Student: What is the starting design, and how does it sit on its target?

The target is protein E6 from Taupapillomavirus, possibly just one domain of it: MAAVAPSSIGDLSRFFGKPATDIRLDCIFCGNYLTNADKISFDWKALCVVWRVGVPFGVCTKCCEARAHEDCIKHTSCTLESDGVEAFTGKHLSLVPVRCRWCLGLLTCAEKEFSRLRRDPLFLVRKCWRGTCSACLCKQE

The starting design is a 74-residue minibinder: GPSEAERFREAVREYRARYIPEGLRIRAERYGLSPAQVEAVRRIALAETNVKYAQTPDGPVPVPELEDVLTPNN

Predicted complex (target, then binder):
């Protein structure tokens, strides 16, 4: 009853009554349509559709990755290891959402535990913790 | 007279009043929306909060930030 704006491409599909492949969604940054691979990546990462004046937007993979690193550099307010993050938040790491600083994908519980074992820095970027997912380890340094 | 902040907020209201109806028309055509779906999209547009706007020589425009894709809209 209370309207909640659709926040995933799957939600848009249900909202408009069309398959995801028929949803022509613009990237909010570059203006190009998301490809079907972009749509799969967007929802896999649990990114949120952005609504502006009644127009839904997503972010394409290229813009997401290009902007994620800069966002981390410009907006980190503190850097802690996993034990420090637990002390800061009062939560076990498994309950703390952590996104990759390179691609914005959500880290799995295993990836968060590997971050703990490696003693990786975790960055607080505005309200979101950032680490490094397994796929992006080669970019770390 | 009204403060600079009040003038900017007024300009944002005028921008939204101008462009929300156009966005609704385009969405209705693009997706073949029923009247109920058009009303739902209108509610989404009217409920927008915390959108950052920048003043430009041509008036205010919404500024996309990467953080916007990390939090759901209402």
């Amino acid at each position: 009853m209370a309207a909640v704006a659709p926040s995933s491409i799957g939600d848009l599909s249900r909202f408009f009554g069309k398959p995801a492949t028929d949803i022509r969604l613009d990237c909010i940054f570059c203006g190009n349509y998301l490809t079907n691979a972009d749509k799969i990546s967007f929802d896999w990462k649990a990114l949120c559709v952005v609504w502006r004046v009644g127009v839904p937007f997503g972010v394409c993979t290229k813009c997401c990755e290009a902007r994620a690193h800069e966002d981390c550099i410009k907006h980190t307010s503190c850097t802690l290891e996993s034990d420090g993050v637990e002390a800061f938040t009062g939560k076990h790491l498994s309950l703390v959402p952590v996104r990759c600083r390179w691609c914005l994908g959500l880290l799995t519980c295993a990836e968060k535990e590997f971050s703990r074992l490696r003693r990786d820095p975790l960055f607080l970027v505005r309200k979101c913790w950032r680490g490094t997912c397994s796929a992006c380890l080669c970019k770390q340094e | 007279g009204p403060s600079e902040a009040e003038r900017f907020r007024e300009a944002v209201r005028e921008y939204r009043a101008r462009y929300i109806p156009e966005g609704l028309r385009i969405r209705a055509e693009r997706y073949g929306l029923s009247p109920a779906q058009v009303e739902a999209v209108r509610r989404i547009a009217l409920a927008e909060t915390n959108v950052k706007y920048a003043q430009t020589p041509d008036g205010p425009v919404p500024v996309p930030e990467l953080e916007d894709v990390l939090t759901p809209n209402n």

Tutor: Its first two helices lie against the target's Phe15, Phe16 and the stretch from Trp51 to Pro56. Its third helix meets target Phe29, Val50 and Leu104, and forms salt bridges with Arg52 and Arg126. All structures and binding outcomes here come from computer prediction, not from laboratory measurement.

Student: Would changing the binder by Tyr31His and Val41Leu make a stronger or a weaker candidate?

Tutor: Weaker, the prediction suggests. Tyr31, in the first helix, packs against target Phe16, Lys18 and Ile23 and hydrogen-bonds to Arg24's backbone. The smaller histidine keeps Phe16 and bonds to Lys18, but loses Ile23 and Arg24. In the second helix, Leu41 trades target Gly54 for Trp51. Either change could be responsible.

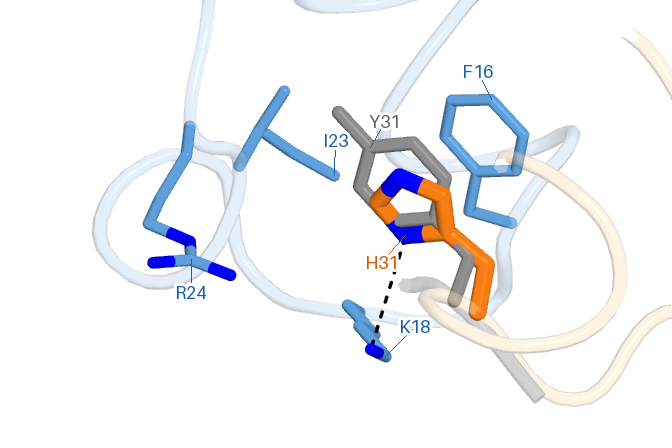
Tyr31His near target Phe16, Lys18, Ile23 and Arg24, with the old side chain gray, the new one orange and target residues blue. In every panel, a dashed line is a polar contact in that particular model; the text follows the consensus of the predictions, so the two can differ.

Student: Does the Pro64Leu, Asn73Gln mutant outperform the starting design?

Tutor: Yes, it is predicted to, and it becomes the best design so far. In the loop before the third helix, Leu64 keeps target Ile28 and exchanges Phe29 for Arg52 and Phe57. In the tail, the longer Gln73 adds a hydrogen bond to the backbone of target Trp51. Binder Leu70 also gains contacts, so the credit cannot be assigned.

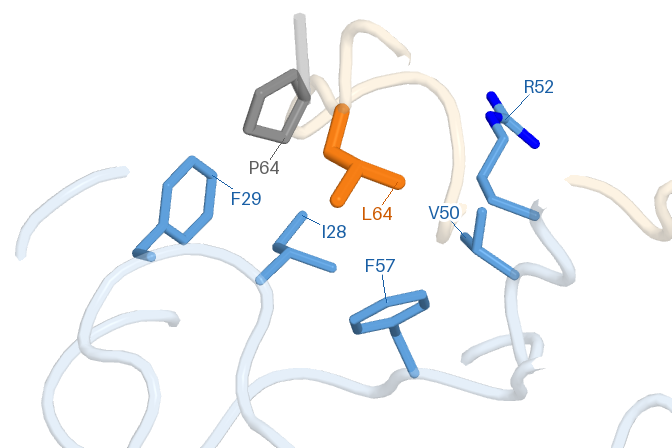
Pro64Leu with target Ile28, Phe29, Val50, Arg52 and Phe57.

Student: Does Tyr31Asn favour or disfavour binding?

Tutor: It disfavours predicted binding. The ring's packing and the bond to target Arg24 vanish, leaving a backbone hydrogen bond with Lys18. A short polar side chain probably covers this largely hydrophobic patch poorly.

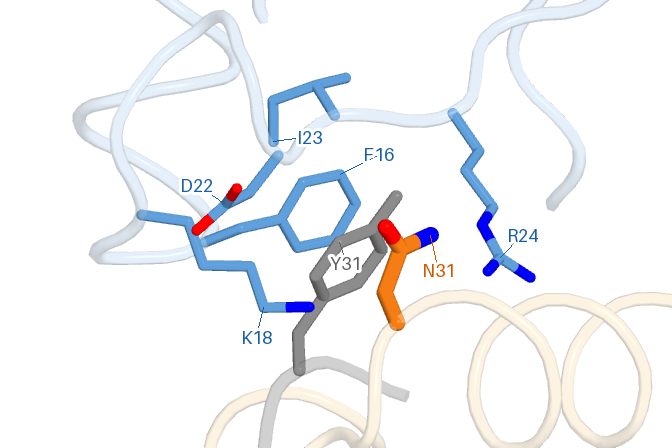
Tyr31Asn with target Phe16, Lys18, Ile23 and Arg24.

Student: Does the Ile44Phe, Asp68Tyr mutant bind less well than the best design so far?

Tutor: Yes, far less well by prediction, with no reliable placement on the target. Ile44 rested against target Ala5 and Trp51, while Asp68 paired with Arg52. A ring might crowd the first site, and tyrosine removes the charge at the second, but both explanations are inferences.

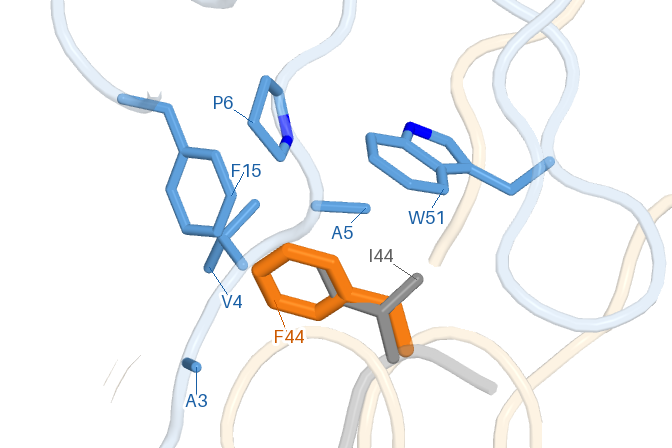
Ile44Phe with target Ala5, Phe15 and Trp51.

Student: I need something at least as good as the best design so far. Does Arg30Val with Glu65Asn and Leu70Phe clear that bar?

Tutor: No, it is predicted to fall short. Val30 removes a positive charge near target Arg24, and position 65 is marginal before and after. Phe70 reaches further, to target Cys128 and Arg130, but loses the backbone bond to Arg99. Binder Ala45 and Leu64 also lose packing, so a broader reach in one place need not help overall.

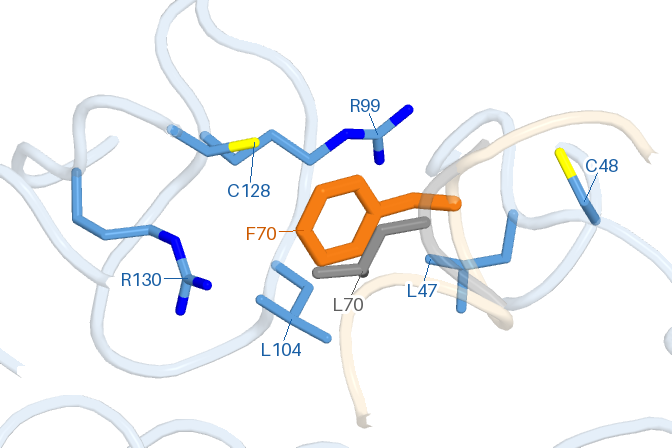
Leu70Phe with target Arg99, Leu104, Cys128 and Arg130.

Student: Would Tyr31Phe be a stronger or a weaker candidate?

Tutor: Weaker, according to the prediction. The ring still lies against target Phe16 and Ile23, but Lys18 packing and the bond to Arg24's backbone are gone. Since only the hydroxyl is removed, it probably helps anchor the ring.

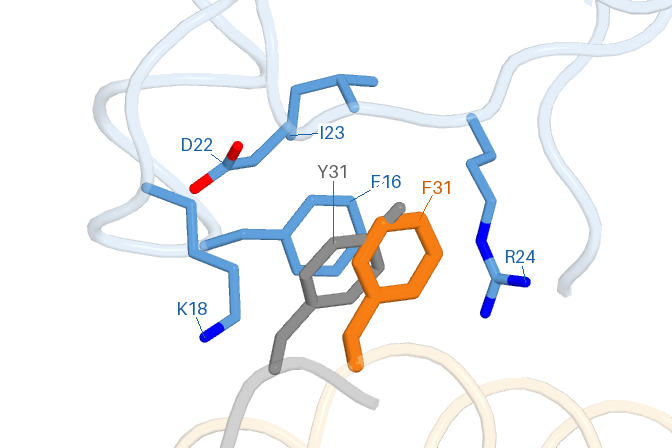
Tyr31Phe with target Phe16, Lys18, Ile23 and Arg24.

Student: Does Arg30Asp with Leu64Phe and Leu70Lys outperform the best design so far?

Tutor: No, it is predicted to do far worse, and no trustworthy complex emerges. Asp30 might seem to suit target Arg24, but Phe64 adds bulk near Ile28, and Lys70 brings a positive charge where leucine lay against Arg99 and Leu104. That charge is a plausible culprit, though it is not isolated.

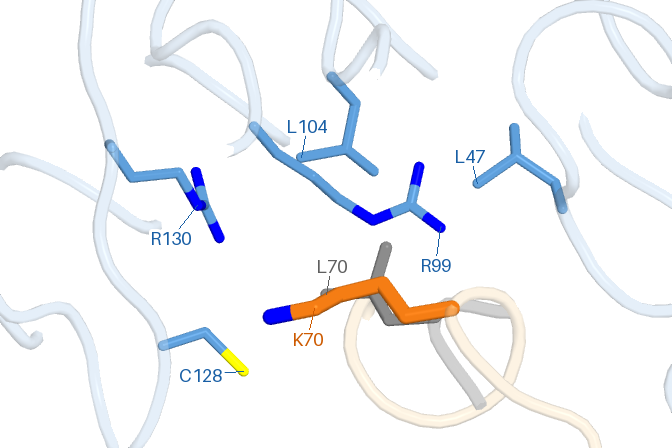
Leu70Lys with target Leu47, Arg99 and Leu104.

Student: Do Tyr31Phe, Glu48Asn and Gln73Glu together favour or disfavour binding?

Tutor: They strongly disfavour it in the prediction. Phe31 loses its packing and the bond to target Arg24. In a binder loop, Glu48 lay against target Arg52 and bonded to Val53's backbone; the shorter Asn48 bonds to Trp51 instead. Glu73 gains a salt bridge with target Arg52, yet the drop exceeds that of Tyr31Phe alone.

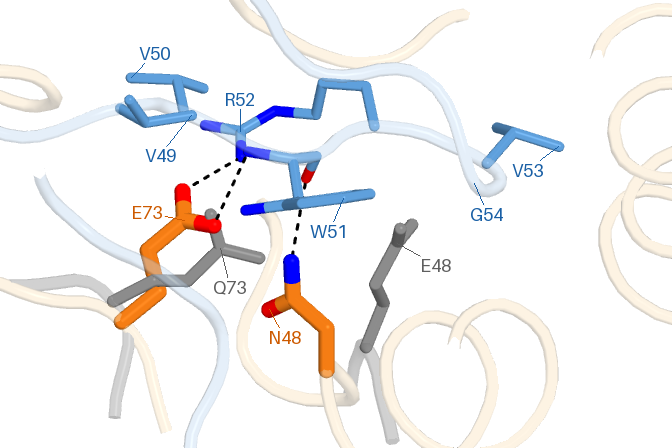
Gln73Glu and Glu48Asn with target Val50, Trp51, Arg52 and Val53.

Student: Does the mutant with Tyr31Phe, Leu64Pro and Glu67Arg bind less well?

Tutor: Yes, less well, as modelled. Phe31 keeps its packing but lacks the hydrogen bond. Pro64 returns to target Ile28 and Phe29, and binder Arg67 replaces a salt bridge to target Arg126 with a like charge. Tyr31Phe alone also does worse, so the others need not be to blame.

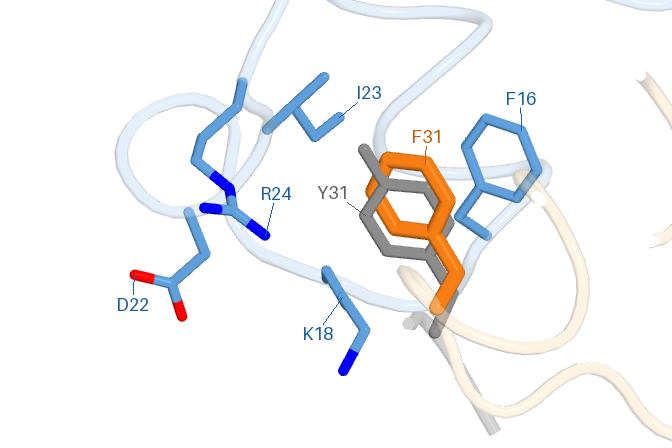
Tyr31Phe, one of this mutant's changes, with target Phe16, Lys18, Ile23 and Arg24.

Student: Is Glu48Ala with Leu66Glu and Pro72Ile at least as good as the best design so far?

Tutor: No, it is predicted to fall far short, with no dependable binding position. Alanine cannot make Glu48's side-chain bond, and Ile72 loosens the tail beside target Cys48. Glu66 puts an acid where leucine nestled against target Phe29, Leu104 and the acidic Asp71. Any of these could contribute.

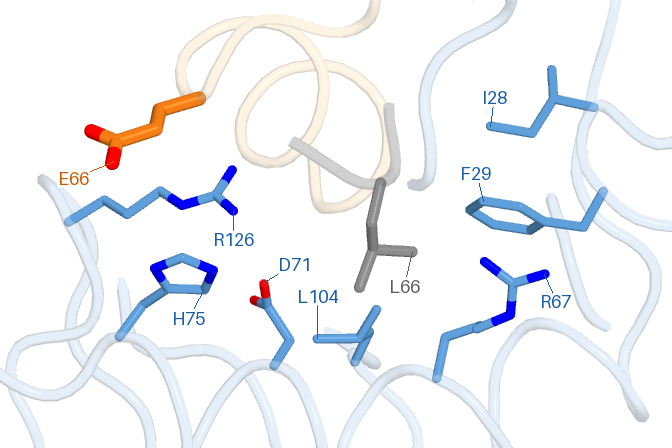
Leu66Glu, with the mutant laid onto the earlier design's pose, near target Phe29, Asp71 and Leu104.

Student: Would Tyr15Gln with Val63Asp and Glu65Phe be stronger or weaker?

Tutor: Much weaker, the prediction suggests, and its placement is uncertain. Binder Tyr15 covered target Val53, while Val63 and Glu65 only grazed the target. Those contacts hardly explain so large a loss; the binder's own shape may be disturbed.

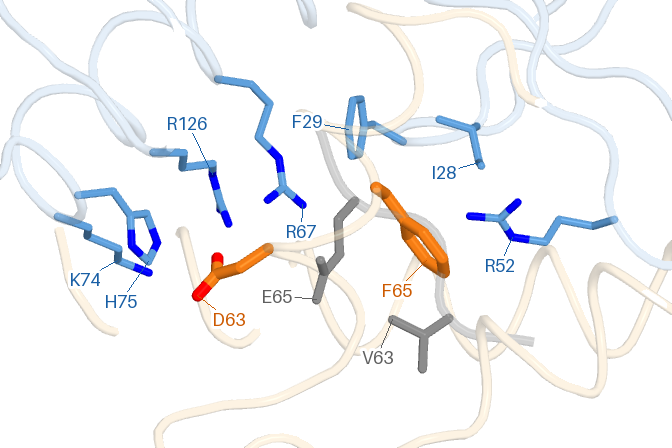
Glu65Phe and Val63Asp with target Ile28, Phe29, Arg52 and Arg126.

Student: Does Tyr19Lys outperform the best design so far?

Tutor: Yes, it is predicted to, and it is carried forward. In the first helix, Tyr19 by now only brushes target Val53, whereas Lys19 packs against it. Lysine's flexible hydrocarbon stem may fit there better than a rigid ring.

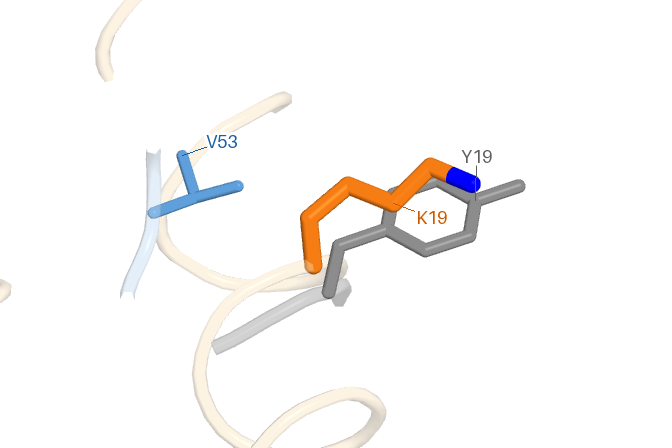
Tyr19Lys beside target Val53.

Student: Do Arg27Met, Tyr31Asn and Glu67Arg favour or disfavour binding?

Tutor: Neither: predicted binding is about the same, so they are not kept. Asn31 loses the ring's packing, and binder Arg67 loses the salt bridge with target Arg126. Met27, however, keeps target Val55 and adds Phe16 and Pro56. It may compensate on that hydrophobic patch, which would make Tyr31's importance depend on its neighbours.

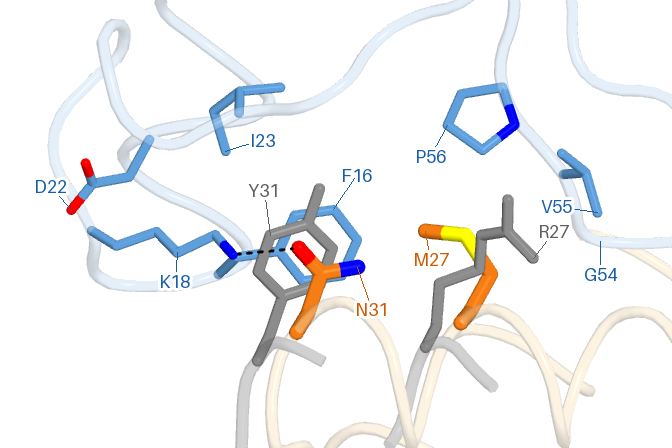
Tyr31Asn and Arg27Met with target Phe16, Lys18, Val55 and Pro56.

Student: Does the mutant with Gln37Asn, Ile44Val and Glu65Met bind less well?

Tutor: Yes, far less well in the prediction. Asn37 loses glutamine's light touch on target Phe15 and Phe16, and binder Val41 loses Gly54. Val44 keeps isoleucine's partners, and Met65 stays peripheral. Shortening two side chains may loosen the second helix, but these modest shifts leave the size of the drop unexplained.

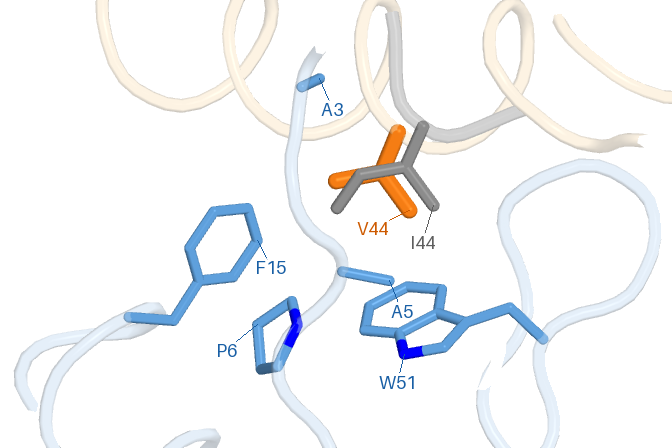
Ile44Val with target Ala5, Phe15 and Trp51.

Student: Does Arg27Ala with Leu64Pro and Gln73Pro at least match the best design so far?

Tutor: Yes, it is predicted to surpass it, and all three changes are kept. Ala27 gives up target Val55, which binder Ile26 takes over, while Tyr31 trades Ile23 for Pro56. Pro64 again meets target Ile28 and Phe29. Pro73 gives up hydrogen bonds but packs against target Ala5, Ser7 and Trp51. Stiffer loops and closer seating may help, though no single change can claim the gain.

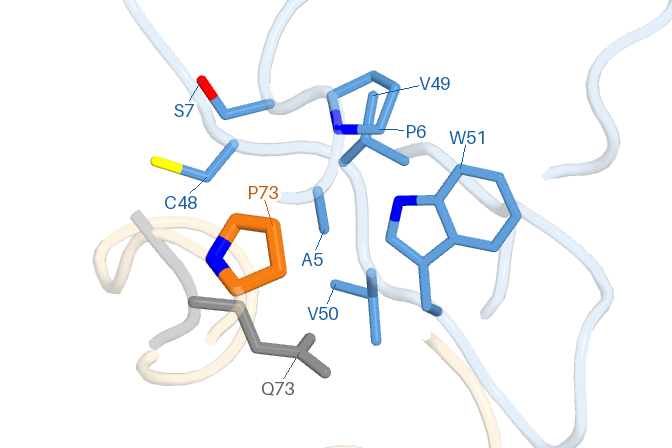
Gln73Pro with target Ala5, Ser7 and Trp51.

Student: Would Ala45Trp be a stronger or a weaker candidate?

Tutor: Far weaker, by prediction. Ala45, in the second helix, sits against target Val53. Tryptophan adds Gly54, but binder Glu48 loses both its packing on Arg52 and its bond to Val53's backbone. The large ring probably leaves too little room for that close approach.

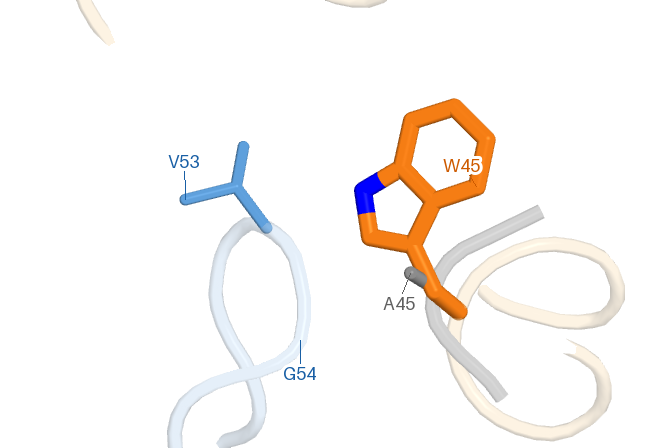
Ala45Trp beside target Val53 and Gly54.

Student: Does the binder change Leu24Glu outperform the best design so far?

Tutor: No, they are predicted to perform alike, so leucine stays. Either side chain only skims target Val53 from the first helix, which may explain the tolerance, although binder Val41 loses contact with Trp51.

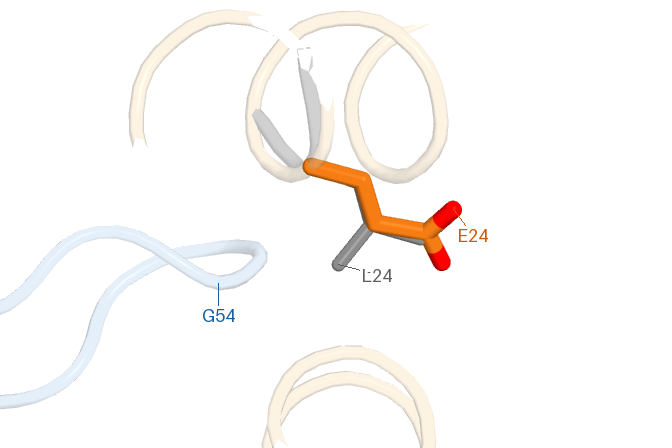
Leu24Glu near target Gly54.

Student: Which design is best overall?

Tutor: The one carrying Tyr19Lys, Arg27Ala and Asn73Pro relative to the start, with position 64 back at proline. It is predicted to bind far better than the starting design, with a confidently modelled interface.

Its sequence is: GPSEAERFREAVREYRARKIPEGLRIAAERYGLSPAQVEAVRRIALAETNVKYAQTPDGPVPVPELEDVLTPPN

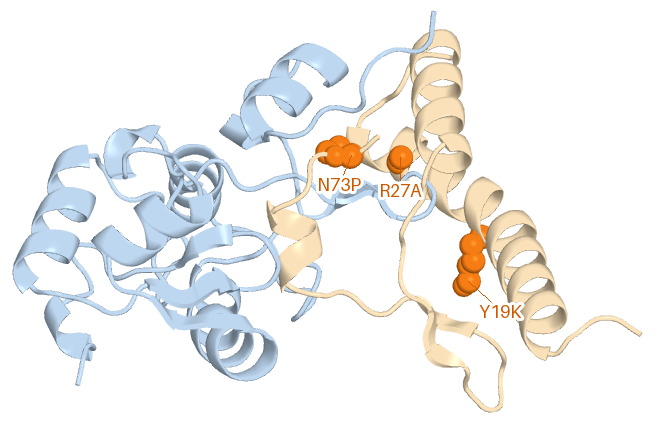
The whole final complex, with the target pale blue, the binder pale orange and side chains that differ from the start as orange spheres.

Student: So what does this target want from a binder?

Tutor: The predictions favour close, mostly hydrophobic packing with well-placed polar anchors. Around target Phe15, Phe16 and Trp51, that means Tyr31 with both ring and hydroxyl, plus the aliphatic Val41 and Ile44. Around target Val53, they favour Lys19 and a small Ala45, apparently leaving Glu48 room to bond to the backbone.

In the third helix, the best design lays Leu66, Val69 and Leu70 against hydrophobic target residues and arginine stems, and pairs Asp68 with target Arg52 and Glu67 with Arg126, though that last bridge may be dispensable. Ala27, Pro64 and Pro73 are favoured as a set, while binder position 24 tolerates an acid.

The clearest things to avoid are bulk at position 45 and replacing Tyr31 without compensation. With less certainty, since these changes come in groups, the predictions also discourage charging Leu66 or Leu70, shortening Glu48, resizing Ile44 and removing Asp68's charge.